User: The target is a RelE family toxin from a Planococcaceae type II toxin-antitoxin system: MLKILLDKQPRKFLQKQEKSVQLRIYNALQGLKEIPPVGDIRKMQGRQDSYRLRVGTYRAIYTIDYVSETVHILTIDNRGSIY

The starting binder is a nanobody, numbered sequentially along its chain: QVQLVESGGGLVQAGDSLRLACAASGITVDDYLMGWFRQAPGKEREYIARITPPLRITYYADSVKGRYTISRDNAKNTAYLQMNSLKPEDTANYYCAALKDDFGSFRSSDYIYWGQGTQVTVSS

Where does it sit?

Expert: Its CDR2 lies against the target's helical residues L14, Q15, L23, Y26 and N27. Its CDR3 follows the target's K3 to L6 strand and reaches R11, L29, Q30 and K33. All structures, gains, losses and ties here are computed estimates, not measurements. Each round edits the reference, meaning the best design so far.

User: Suppose I introduce R56D/R107G. What happens to binding?

Expert: Predicted binding drops sharply. R56 in CDR2 only grazes target K19, R107 in CDR3 grazes target M1, and the variant has no reliable pose. Such light contacts don't explain the loss, and neither edit can be singled out.

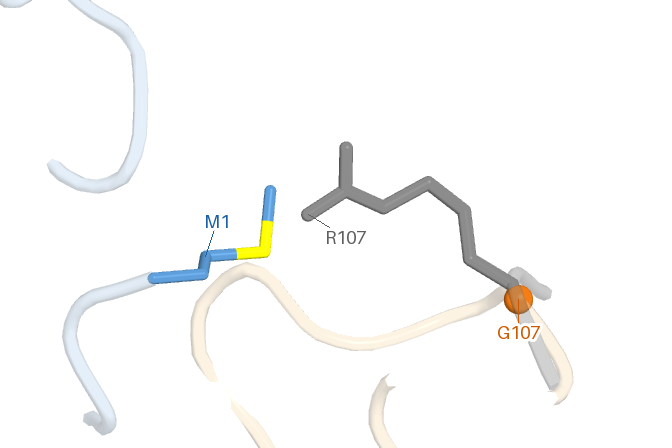
R107G near target M1, with the variant laid onto the earlier pose (old side chain gray, new orange, target residues blue). Each close-up shows one of several predicted models, with close polar atoms joined by dashes; some don't hold up in repeat predictions, and the text doesn't count them.

User: Does the K100Q variant retain less affinity than the reference?

Expert: Yes, it is predicted to retain less. K100 in CDR3 brushes target K3 and L5. Glutamine removes a positive charge near a target lysine, which sounds helpful, but no dependable pose emerges and the cause is unclear.

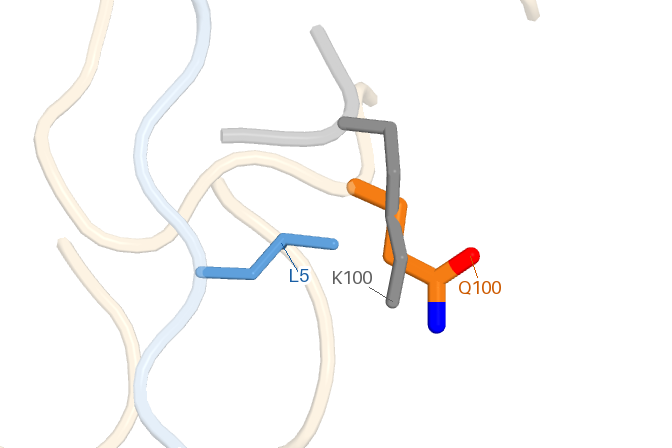
K100Q beside target L5.

User: Could L55I/K100M give a tighter hold?

Expert: No, the modelled hold is looser, with placement uncertain. L55 in CDR2 rests against target L14 and Q15, where isoleucine's earlier branching might fit poorly. Losing K100 again could equally be responsible.

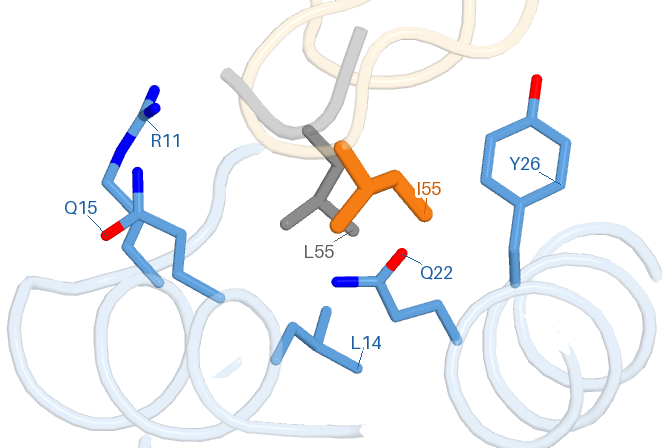
L55I among target R11, L14, Q15, Q22 and Y26.

User: Assess whether Y59K/D110F damages binding.

Expert: It does; predicted binding suffers badly, and no pose is trustworthy. Y59 in CDR2 lies against target Y26 and hydrogen-bonds to N27, while D110 in CDR3 just reaches target M1. Losing the tyrosine ring is a plausible cause, though the pair isn't separated.

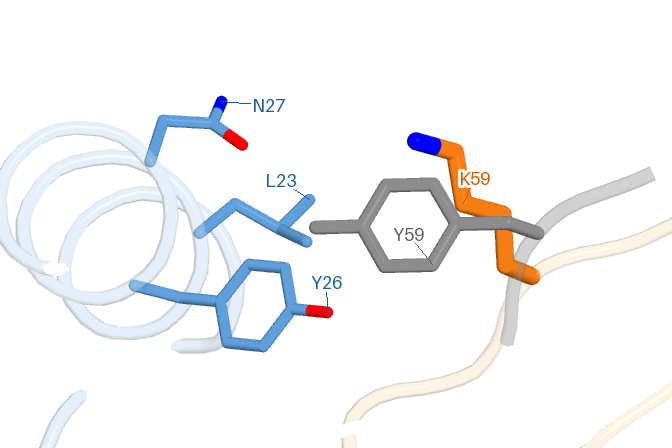
Y59K near target L23, Y26 and N27.

User: Briefly: T52L and binding?

Expert: The prediction is that it impairs binding. T52 in CDR2 sits against target Y26. The variant's placement is uncertain, but the larger leucine may crowd that ring.

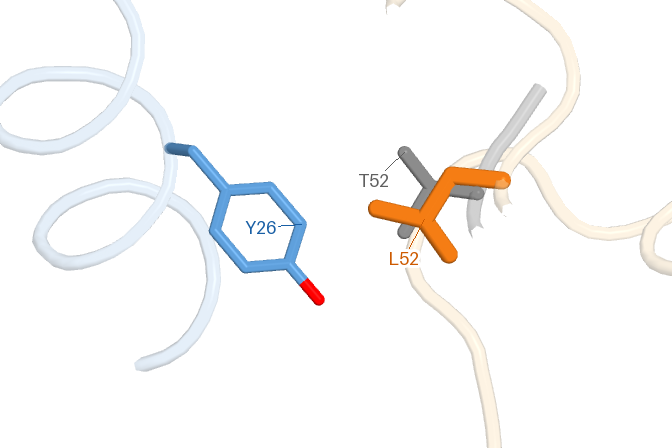
T52L next to target Y26.

User: Does R107Y weaken or strengthen binding?

Expert: It is expected to weaken it. R107 has only a glancing contact with target M1, and the tyrosine variant lacks a convincing pose. The arginine may matter for reasons its contacts don't reveal.

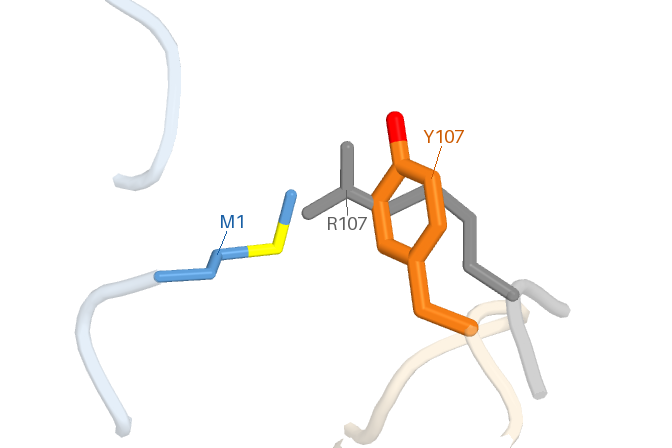
R107Y beside target M1.

User: I'm planning to introduce G104A. What happens to binding?

Expert: Computed binding falls steeply, leaving no reliable pose. The backbone of G104 in CDR3 hydrogen-bonds to target Y26 and Q30. So close an approach may leave no room for a methyl group, or may need a bend that only glycine makes easily.

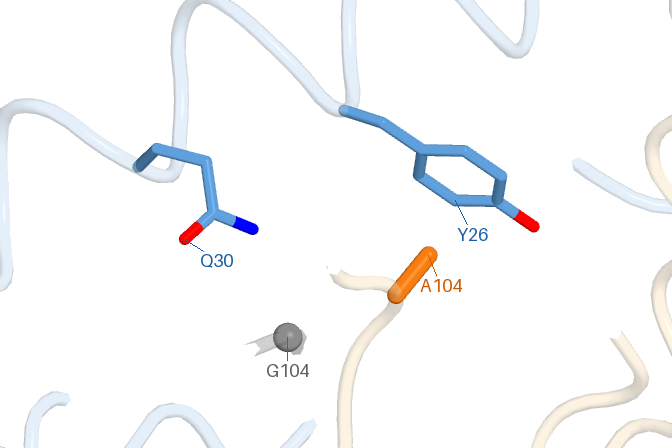
G104A near target Y26 and Q30.

User: Does the F103I variant retain less affinity than the reference?

Expert: No, it is predicted to hold more, and it becomes the reference. F103 in CDR3 nestles among target I4, L6, Y26, L29 and Q30. Isoleucine keeps all but L6, suggesting that a compact aliphatic side chain suits this largely hydrophobic pocket better than a ring.

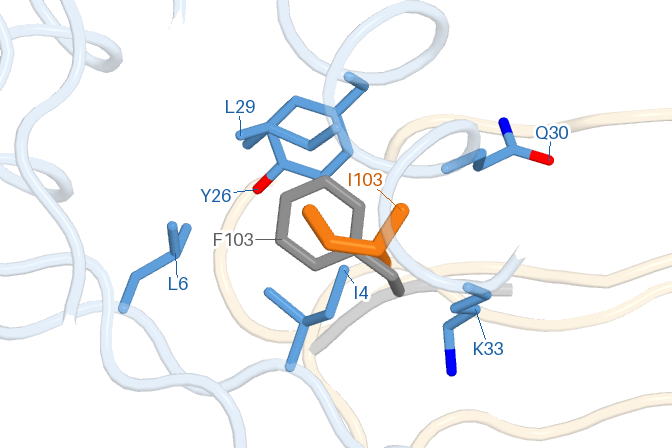
F103I among target I4, L6, Y26, L29, Q30 and K33.

User: Could P54F tighten the hold?

Expert: Yes, the modelled hold is much tighter, so P54F is carried forward. In the reference, P54 in CDR2 touches target R11. Phenylalanine adds target Q15, while binder L55 leaves target L14 and Q15. The ring may cover those long side chains well, or removing proline may let the loop settle differently.

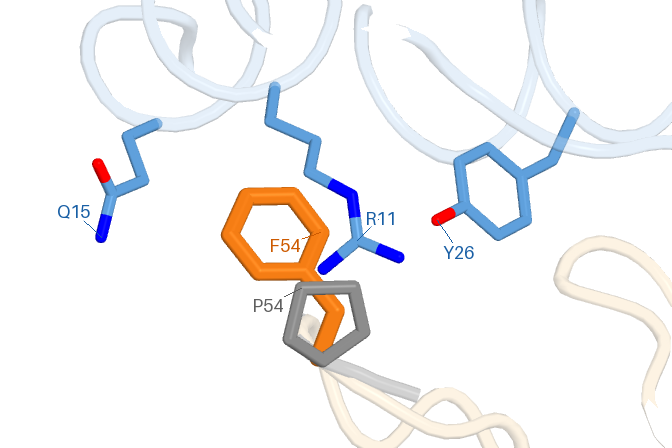
P54F with target R11, Q15 and Y26.

User: Assess whether I57F damages binding.

Expert: It doesn't; predicted binding is about stable, and the reference keeps I57. This CDR2 residue leans on target L23 and Y26. Phenylalanine also reaches target K19 and Q22, and binder F54 picks up target L6 and L14, yet the added contact brings no clear benefit.

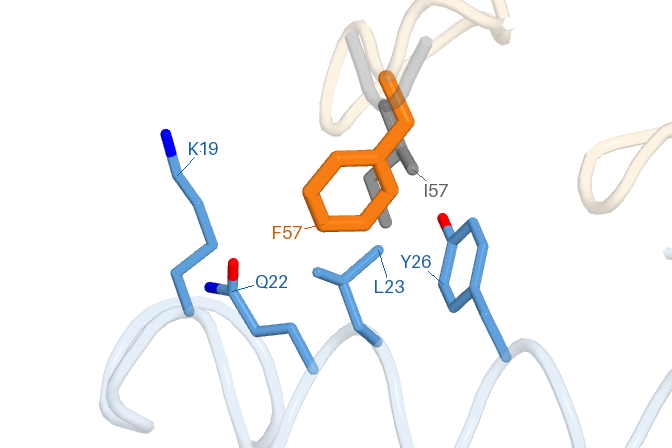
I57F against target K19, Q22, L23 and Y26.

User: Briefly: R50Q/F54E and binding?

Expert: Little predicted effect, so the reference stands. In CDR2, Q50 loses R50's faint contact with target Q30, and E54 keeps target R11 but loses Q15. Binder L55 regains target L14 and Q15, and binder D102 adds a backbone hydrogen bond to target Y26. These gains may compensate, hinting that a ring at 54 isn't essential, though the paired edit blurs that inference.

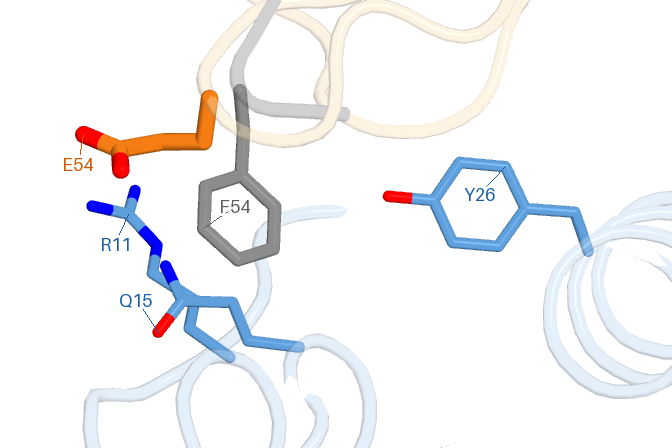
F54E with target R11, Q15 and Y26.

User: Does S105D/D110S weaken or strengthen binding?

Expert: It strengthens predicted binding, and both CDR3 edits join the reference. S105 hardly reaches target K33, whereas D105 forms a salt bridge with it. D110 rests on target M1, which S110 only skims. The new charge pair is an attractive explanation, but neither edit is tested alone.

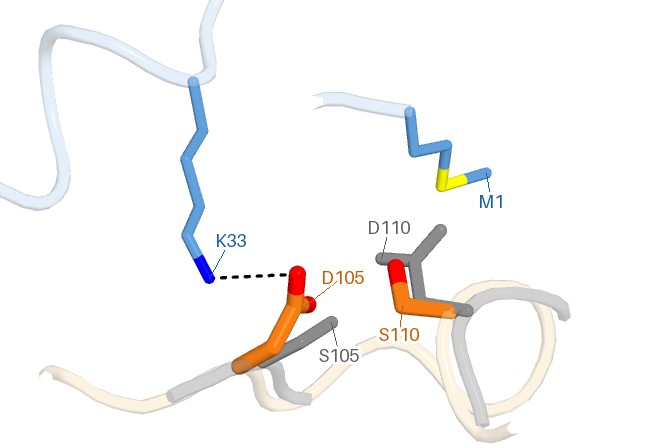
S105D/D110S with target M1 and K33.

User: If I introduce G104N, what happens to binding?

Expert: Binding is predicted to decrease greatly, with no credible pose. The G104 backbone now hydrogen-bonds to target K33. Polar asparagine fares badly just as small alanine does, which suggests that having any side chain here is the problem.

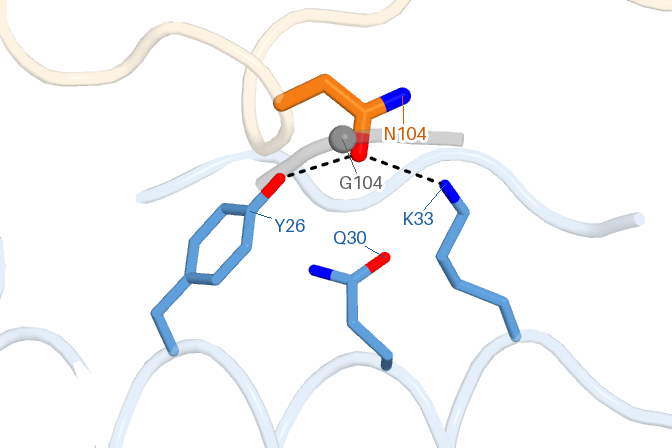
G104N near target Y26, Q30 and K33.

User: Does the L99W variant retain less affinity than the reference?

Expert: Yes, far less in the prediction. Both leucine and tryptophan at this CDR3 position contact target K3. Binder L55, K100 and D101 gain contacts with target L14, L5 and K3 respectively, but L55 leaves target Y26, and both G104 and D105 lose their bonds to target K33. The bulky ring may push the loop out of position.

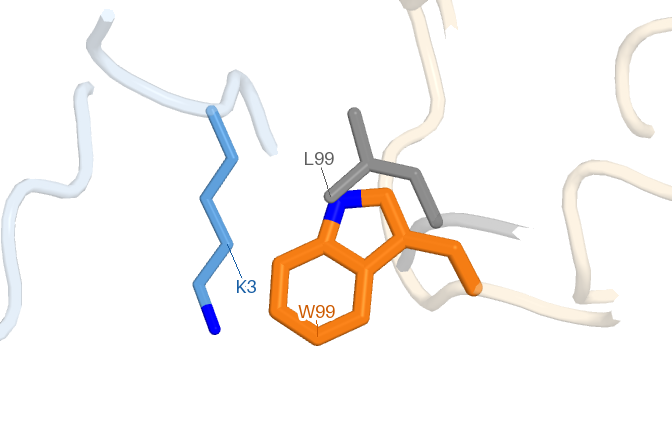
L99W against target K3.

User: Could I103F give a tighter hold?

Expert: No, the computed hold loosens. Both residues now touch the same target set: I4, L6, Y26, L29 and Q30. Binder L55, D101 and G104 gain contacts, but L99 leaves target K3 and D105 loses its salt bridge to target K33. Isoleucine is favored in both backgrounds, probably through its shape.

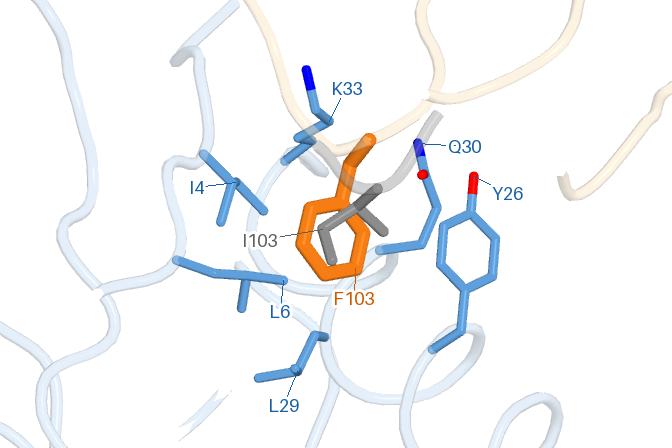
I103F among target I4, L6, Y26, L29, Q30 and K33.

User: Assess whether S109A damages binding.

Expert: It does; modelled binding suffers heavily. S109 in CDR3 grazes target M1, and alanine makes no lasting contact. Binder F54, L55 and L99 lose target Q15, Y26 and K3 respectively, while L55, K100 and D101 gain other contacts. The serine hydroxyl may support the loop's shape, since its own target contact can't explain so much.

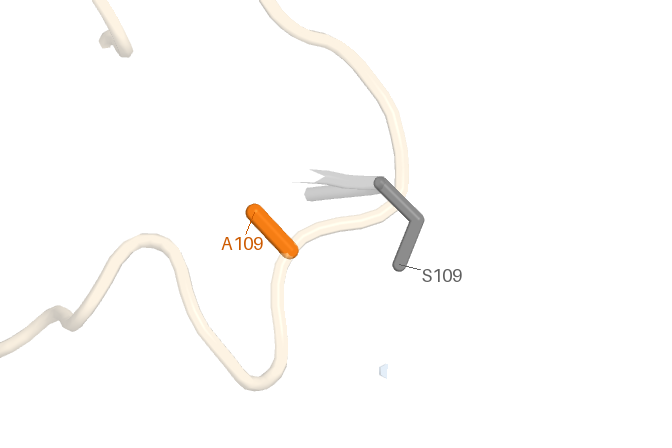
S109A, with the old binder laid onto the new pose and no target residue close enough to draw.

User: Which design comes out best overall?

Expert: The one carrying P54F/F103I/S105D/D110S, predicted to bind far better than the start and with a confidently modelled interface: QVQLVESGGGLVQAGDSLRLACAASGITVDDYLMGWFRQAPGKEREYIARITPFLRITYYADSVKGRYTISRDNAKNTAYLQMNSLKPEDTANYYCAALKDDIGDFRSSSYIYWGQGTQVTVSS

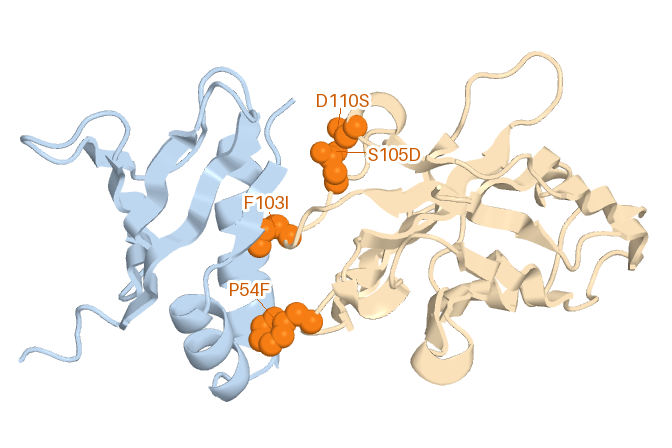
The final complex, target in pale blue and binder in pale orange, with side chains that differ from the start as orange spheres.

User: What does this target want from a binder?

Expert: In CDR3, the predictions favor isoleucine at 103 for the pocket around target I4, L6, Y26 and L29, followed by glycine at 104. Acidic side chains meet the target's positive charges: D102 pairs with R11, and D101 and D105 pair with K33, although D105 is only tested alongside S110. Binder D101 and D102 also hydrogen-bond to the backbone of the target's strand; neither is ever edited.

In CDR2, they favor phenylalanine over proline at 54, against target R11 and Q15, with glutamate comparable when accompanied by R50Q. Small T52 and hydrophobic L55 and I57 surround target Y26, and enlarging I57 to phenylalanine offers no clear gain.

They argue against side chains at 104, a ring at 103, and extra bulk at 52 or 99. They also favor keeping K100, R107 and S109 and, less certainly, R56 and Y59. A residue that scarcely meets this target is not necessarily safe to change.